Student: How does a nanobody grip a mostly helical surface where hydrophobic side chains lie among charges of both signs?

Tutor: It has to cover the greasy parts without burying unpaired charges. Our case is a DUF7344 domain-containing protein from Haladaptatus. All structures and binding outcomes here are computed, not measured.

Student: The target sequence is: MSHCEWHDKSAQLDAVFHVLSSAYRRRILFELKAGRLRVSEASRRLAAEYGDDRDRIELALYTIHLPKLDDLEFIEWHSDSDEIRRGAQFEEVRLVLDGLN

The starting nanobody, numbered sequentially rather than by an antibody scheme, is: QVQLQESGGGLVQAGGSLRLSCAASGSTISNKPLGWYRQAPGKQRELVAAITNKGSPSYANSVKGRFTISRDNAANTVYLQMNSLKPEDTAVYYCNVLTEETVHFGPPYWGQGTQVTVSS

Backbone model:
């Protein structure tokens, strides 16, 4: 394995562990195993599960969590329909997420 | 280290408008999401508007349709346009960079903020 390939794999693994460090991001990725998800439904479920304010959760999803996941292609965030779908790299993060259980 | 200064507050009649500014210095905010918080007397601070580094805005339900957050990266500044103001909007308004920690727990430090007072 070349030095460049080792560095690329390390950076990808760092990205996966970073996104999985958040309970909110883990829950979203878990829900996506069953299919697409609306942001309004994700925020509702997170509010019910963690007892947090729904408006604050939605703001956090829109400004921090969804952009992180979308930038890494773990999800596709369709802002016009406010829908979240599996991204091109979803399987990379799903495999690690499943190993945490 | 980025330093943020809020301005633009004041006294306004209900139904009026104000534009708040959040000027950054010390480093660029062009790659950072920012948010506006407010704290009314006797209440907890709340995040009311946020904008991603790419300029996508989001709002708390209490201000949707009345407030508009925007950014001018060349000026290293974020704005909050507040229209159709209500007495319930009376608060000190603060801006800050949004991180995973600050969006959930609030920043560890706050500036002086800018007072908005809406009279009936």
């Amino acid at each position: 394995m070349s030095h460049c390939e080792w560095h690329d794999k390390s950076a990808q693994l760092d990205a996966v562990f970073h996104v999985l460090s958040s309970a909110y991001r883990r829950r979203i990725l878990f829900e996506l195993k069953a299919g697409r998800l609306r942001v309004s439904e994700a925020s509702r479920r997170l509010a019910a599960e963690y007892g947090d304010d729904r408006d604050r959760i939605e703001l956090a999803l829109y400004t921090i969590h969804l952009p992180k996941l979308d930038d890494l292609e773990f999800i596709e965030w369709h802002s016009d329909s406010d829908e979240i779908r599996r991204g091109a790299q979803f399987e990379e993060v799903r495999l690690v997420l499943d190993g945490l259980n | 280290q980025v330093q943020l200064q809020e301005s633009g507050g004041g006294l306004v009649q209900a139904g009026g408008s104000l534009r708040l500014s959040c000027a950054a210095s010390g480093s660029t905010i062009s790659n950072k999401p920012l948010g506006w918080y407010r704290q009314a007397p006797g209440k907890q601070r709340e995040l009311v508007a946020a904008i991603t580094n790419k300029g996508s805005p989001s709002y708390a339900n209490s201000v949707k349709g009345r407030f508009t957050i925007s950014r001018d990266n060349a000026a290293n500044t974020v704005y909050l346009q507040m229209n159709s103001l209500k007495p319930e909007d009376t608060a000190v308004y603060y801006c800050n960079v949004l991180t995973e920690e600050t969006v959930h727990f609030g920043p560890p430090y706050w500036g002086q903020g800018t007072q908005v007072t809406v009279s009936s």

What happens with binder tyrosine 59 to phenylalanine and threonine 99 to glutamine?

Tutor: They graze target Leu59 and Ile64, respectively. The variant is predicted to bind more weakly. Gln99 has no steady contact, and although CDR3 gains contacts, framework Asn61 loses its hydrogen bonds to target Asp55. Neither mutation can be singled out.

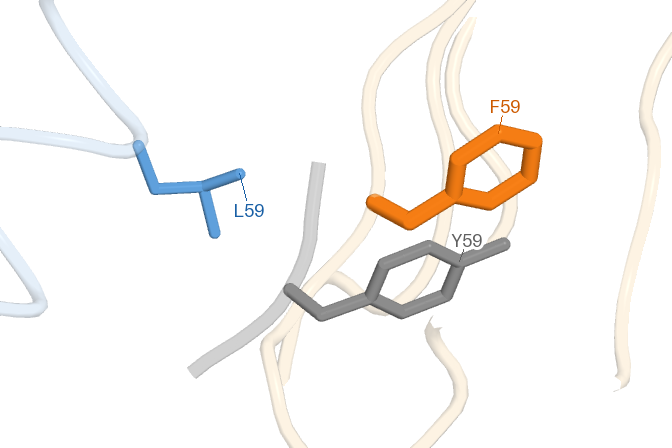
Tyrosine 59 to phenylalanine near target Leu59, with the old side chain gray, the new orange and the target blue. The close-ups each come from a single predicted structure, whose polar contacts are dashed; the text follows the consensus of the predictions, so the two can differ.

Student: What about proline 33 to leucine, in CDR1?

Tutor: Pro33 lightly touches target Thr63 and Ile64. Predicted binding is greatly reduced, with no reliable pose. Leucine may be too bulky here.

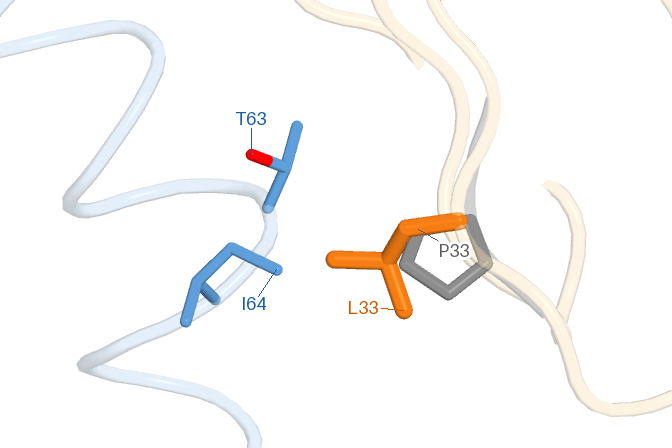
Proline 33 to leucine beside target Thr63 and Ile64.

Student: And proline 33 to asparagine?

Tutor: From the same light contacts, predicted binding is improved, and this becomes the reference. Asn33 also just brushes Thr63 and Ile64, so contacts don't explain the gain.

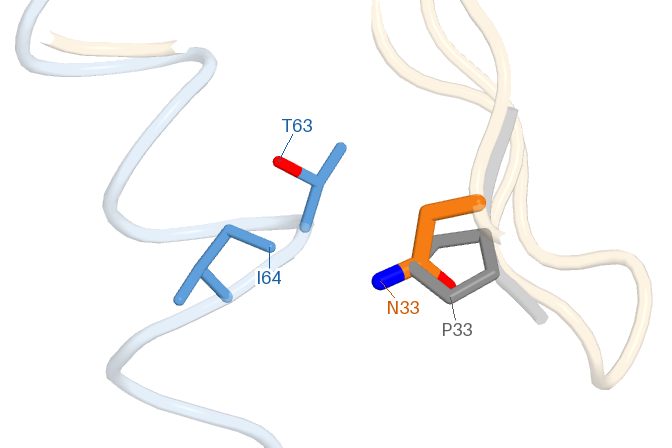
Proline 33 to asparagine beside target Thr63 and Ile64.

Student: Leucine 98 to threonine with histidine 104 to arginine, in CDR3?

Tutor: Leu98 grazes target Thr63 and Ile64, while His104 rests on target Tyr24. This variant is far inferior by the score. The binder shifts, putting Thr98 against target Leu59 and Ala60 and leaving Arg104 faintly touching Asp52 and Arg56. Either mutation could disturb the fit.

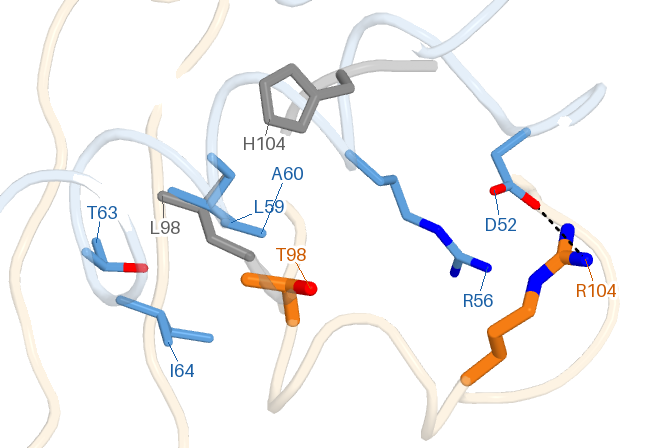
Leucine 98 to threonine and histidine 104 to arginine, with target Arg56, Leu59 and Ala60.

Student: Serine 58 to methionine, in CDR2?

Tutor: Ser58 sits against target Tyr62. The variant is less likely to bind, by the model. Met58 adds target Glu58 and Leu59, but binder Ala50 leaves Thr63 and framework contacts with Asp55 are lost. The longer chain may push its neighbours away.

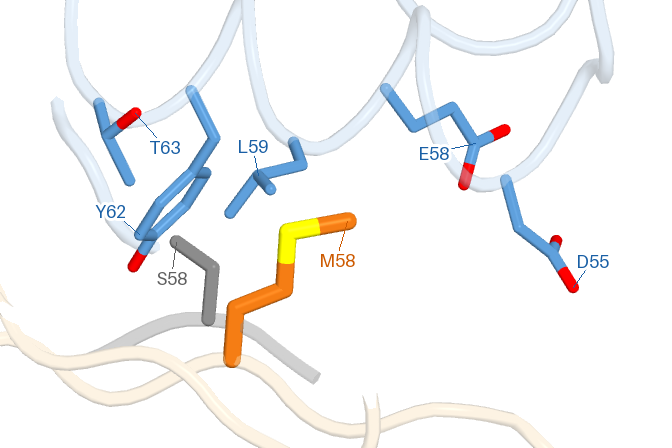
Serine 58 to methionine among target Glu58, Leu59 and Tyr62.

Student: Alanine 50 to glutamate?

Tutor: Ala50 lies on target Thr63. Predicted binding is sharply reduced, and no dependable pose emerges. A larger, charged group probably cannot be buried where a methyl fits.

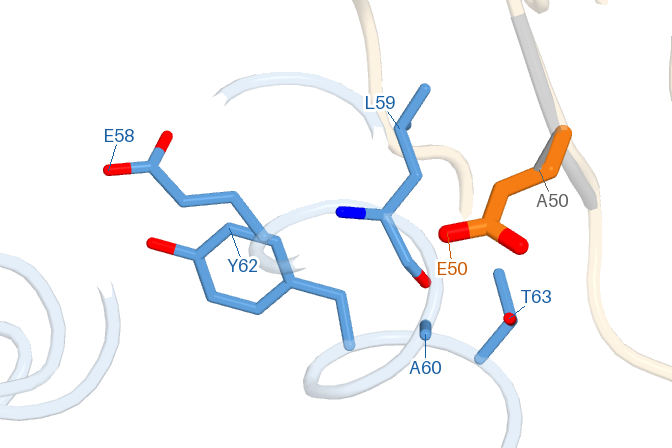
Alanine 50 to glutamate near target Leu59, Tyr62 and Thr63.

Student: Asparagine 33 to aspartate?

Tutor: Asn33 skims target Thr63 and Ile64. The variant is much less likely to bind, by the model, which cannot place it confidently. The shapes are similar, so the added charge or lost hydrogen-bond donor is the likely cause.

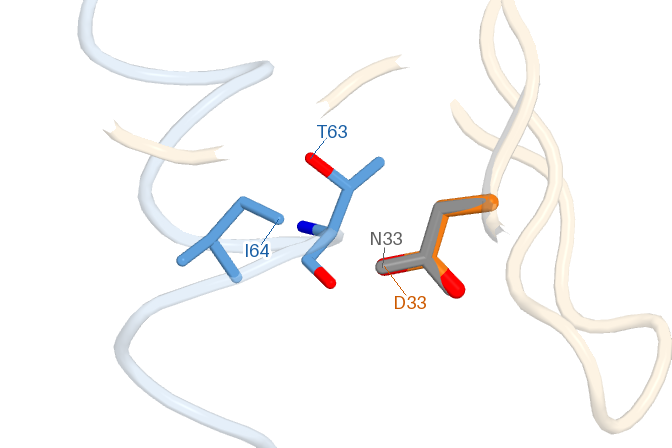
Asparagine 33 to aspartate beside target Thr63 and Ile64.

Student: Serine 58 to arginine with leucine 98 to serine?

Tutor: Ser58 meets target Tyr62, and Leu98 grazes Thr63 and Ile64. The pair is predicted to bind far more weakly. Arg58 reaches target Trp77 and Ser79, and Ser98 hydrogen-bonds to Thr63, but the pose moves and binder Lys54 loses its salt bridge to Asp71. The new contacts apparently cannot repay those losses.

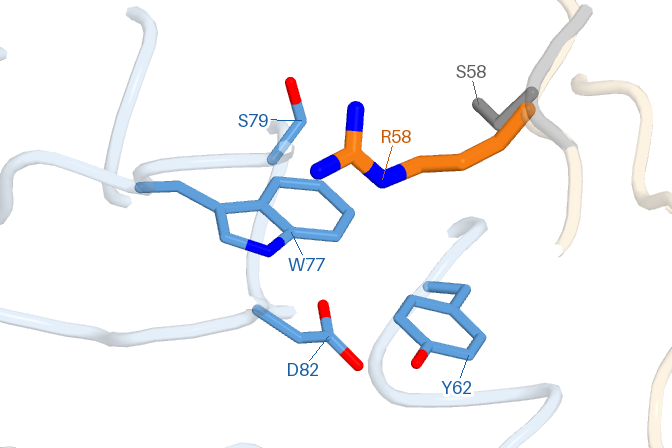
Serine 58 to arginine with target Tyr62, Trp77 and Ser79.

Student: Threonine 52 to serine with glutamate 100 to glycine?

Tutor: Thr52 contacts target Thr63, while Glu100 forms a salt bridge with Arg25 and lies against Ile64 and His65. Predicted binding is greatly reduced, without a trustworthy pose. Losing the charge pair is a plausible cause, though Thr52's methyl goes too.

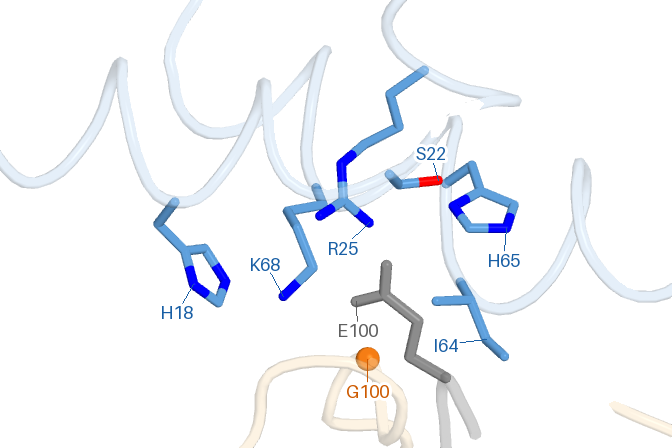
Glutamate 100 to glycine near target Arg25, Ile64 and His65.

Student: Tyrosine 59 to phenylalanine alone?

Tutor: Tyr59 hardly meets target Leu59. Predicted binding is essentially unchanged, and the reference stays. Phenylalanine makes the same faint contact, so the hydroxyl seems dispensable. That points to glutamine 99 in the earlier pair, although the reference has since changed.

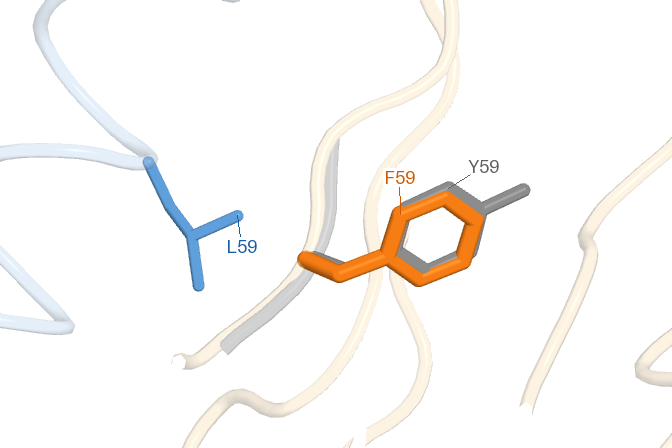
Tyrosine 59 to phenylalanine near target Leu59.

Student: Asparagine 31 to aspartate with valine 103 to isoleucine?

Tutor: Asn31 has no steady contact, and Val103 rests on target Ala60. The variant is superior by the score, and both mutations join the reference. Ile103 covers Ala60 and Ile64 and makes a backbone hydrogen bond to Arg56. Its extra carbon may fill this patch better, though Asp31, still without contacts, could contribute.

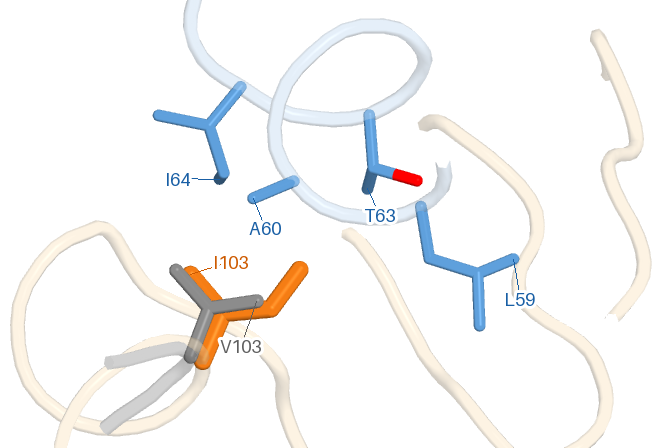
Valine 103 to isoleucine near target Ala60 and Ile64.

Student: Leucine 98 to glycine?

Tutor: Leu98 now sits against target Thr63. The variant is predicted to bind much more weakly, with no settled pose. Glycine probably leaves a cavity and loosens the loop, consistent with both earlier variants that shrank this residue.

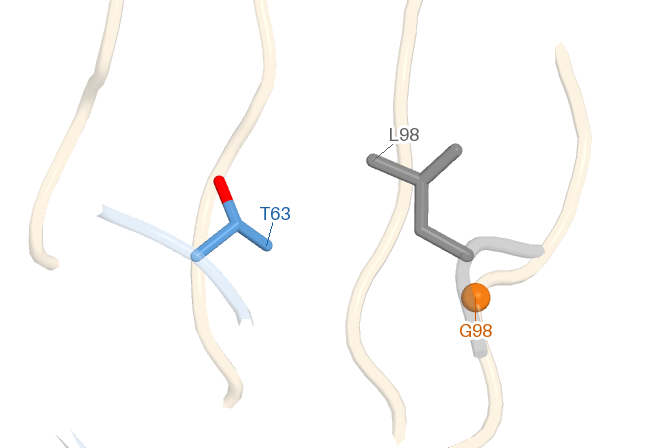
Leucine 98 to glycine beside target Thr63.

Student: Asparagine 33 to serine?

Tutor: Asn33 also presses on target Thr63 in this reference. Serine is far inferior by the score and yields no convincing pose. Being small and polar is evidently insufficient. Asparagine's particular shape and neutral amide may both matter.

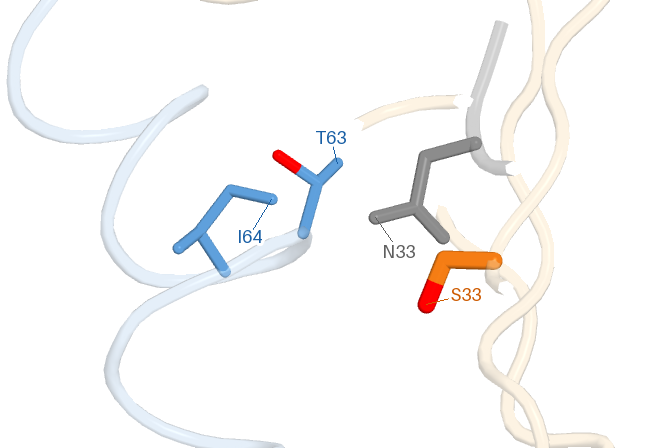
Asparagine 33 to serine beside target Thr63 and Ile64.

Student: Asparagine 33 to leucine with serine 58 to phenylalanine?

Tutor: These touch target Thr63 and Tyr62, respectively. Predicted binding is heavily reduced, and the placement is uncertain. Leucine 33 was already very costly alone, so we learn little about phenylalanine 58.

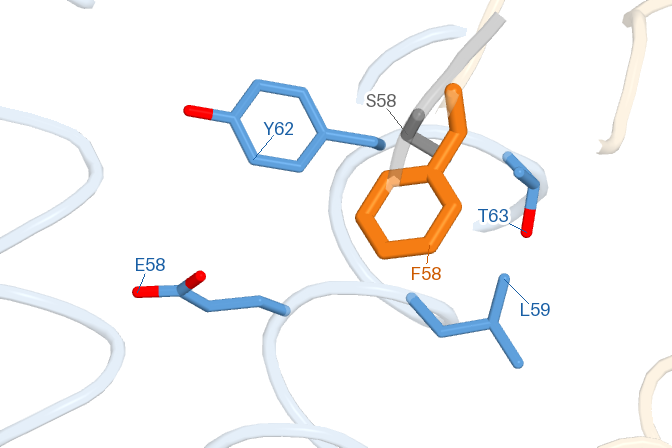
Serine 58 to phenylalanine near target Leu59, Tyr62 and Thr63.

Student: Asparagine 53 to aspartate with serine 56 to phenylalanine?

Tutor: Neither CDR2 residue has a steady target contact. The variant is predicted to bind more tightly and becomes the reference. Phe56 lies against target Tyr62, Trp77 and Ser79, while Asp53 remains out of contact. A ring meeting two aromatic side chains is the likelier explanation, but it is not tested alone.

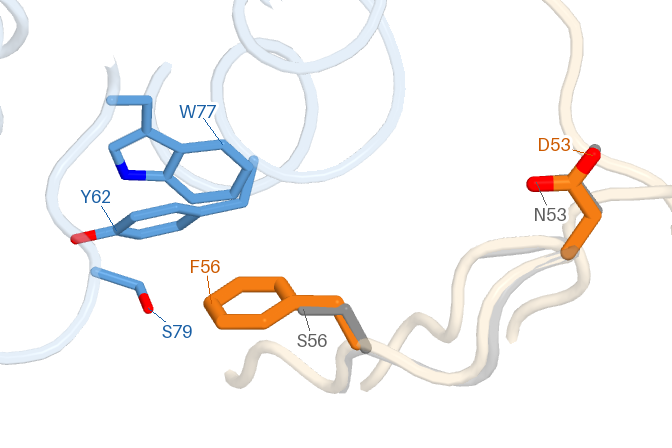
Serine 56 to phenylalanine and asparagine 53 to aspartate, with target Tyr62, Trp77 and Ser79.

Student: Isoleucine 103 to leucine with histidine 104 to threonine?

Tutor: Ile103 covers target Ala60 and Ile64, and His104 only brushes Arg56. Predicted binding is about the same, so the reference stands. Leu103 covers the same patch, with a backbone hydrogen bond to Arg56, and Thr104 stays marginal. Either hydrophobic isomer seems to serve.

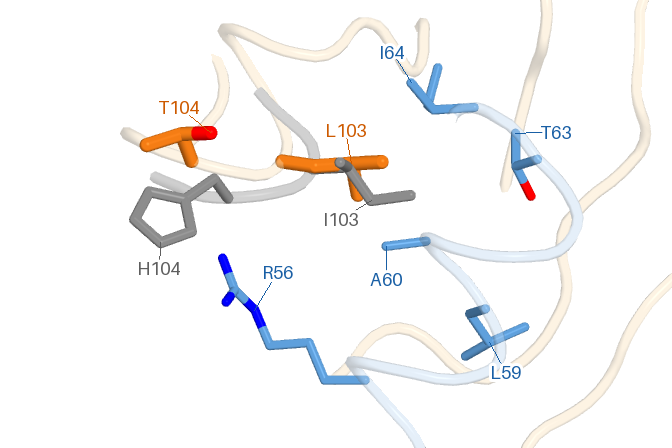
Isoleucine 103 to leucine and histidine 104 to threonine, with target Arg56, Ala60 and Ile64.

Student: Isoleucine 103 to glutamine?

Tutor: Again we start from contact with target Ala60 and Ile64. This variant is far less likely to bind, by the model. Gln103 touches Ala60 and bonds to Arg56 through backbone, but misses Ile64, and binder Asn33 loses Thr63. A polar amide probably suits this greasy patch poorly.

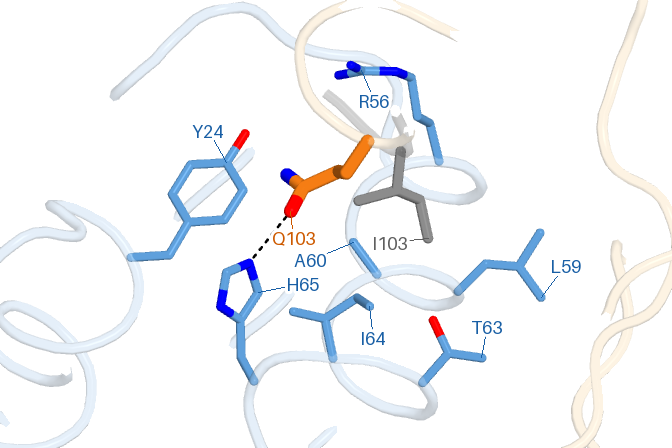
Isoleucine 103 to glutamine near target Arg56, Ala60 and Ile64.

Student: Which design is best overall?

Tutor: The one carrying Asp31, Asn33, Asp53, Phe56 and Ile103. It is far superior to the start by the score, and its predicted interface is confident.

Its sequence is: QVQLQESGGGLVQAGGSLRLSCAASGSTISDKNLGWYRQAPGKQRELVAAITDKGFPSYANSVKGRFTISRDNAANTVYLQMNSLKPEDTAVYYCNVLTEETIHFGPPYWGQGTQVTVSS

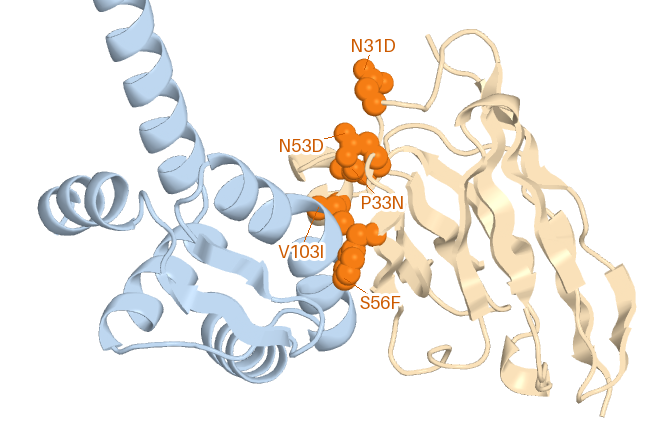
The final complex, with the target pale blue, the binder pale orange and side chains that differ from the start as orange spheres.

Student: What does this target want from a binder?

Tutor: The predictions favor a close fit around target Thr63, made by binder Asn33, a small Ala50, Thr52 and a hydrophobic Leu98. They favor isoleucine or leucine at 103 over target Ala60 and Ile64, a small Ser58 against Tyr62, and probably an aromatic residue at 56 against Tyr62 and Trp77.

Around that core, binder Glu100 pairs with target Arg25 and Lys68, Lys54 with Asp71, and Lys64 with Glu58. Framework Leu47 covers target Leu59, and Asn61 hydrogen-bonds to Asp55. Most of these outer contacts are never varied, so their individual worth is unknown.

The predictions argue against leucine, aspartate or serine at 33, glutamate at 50, bulk at 58, shrinking 98 and a polar side chain at 103. Added contacts seem to help only when the existing fit survives.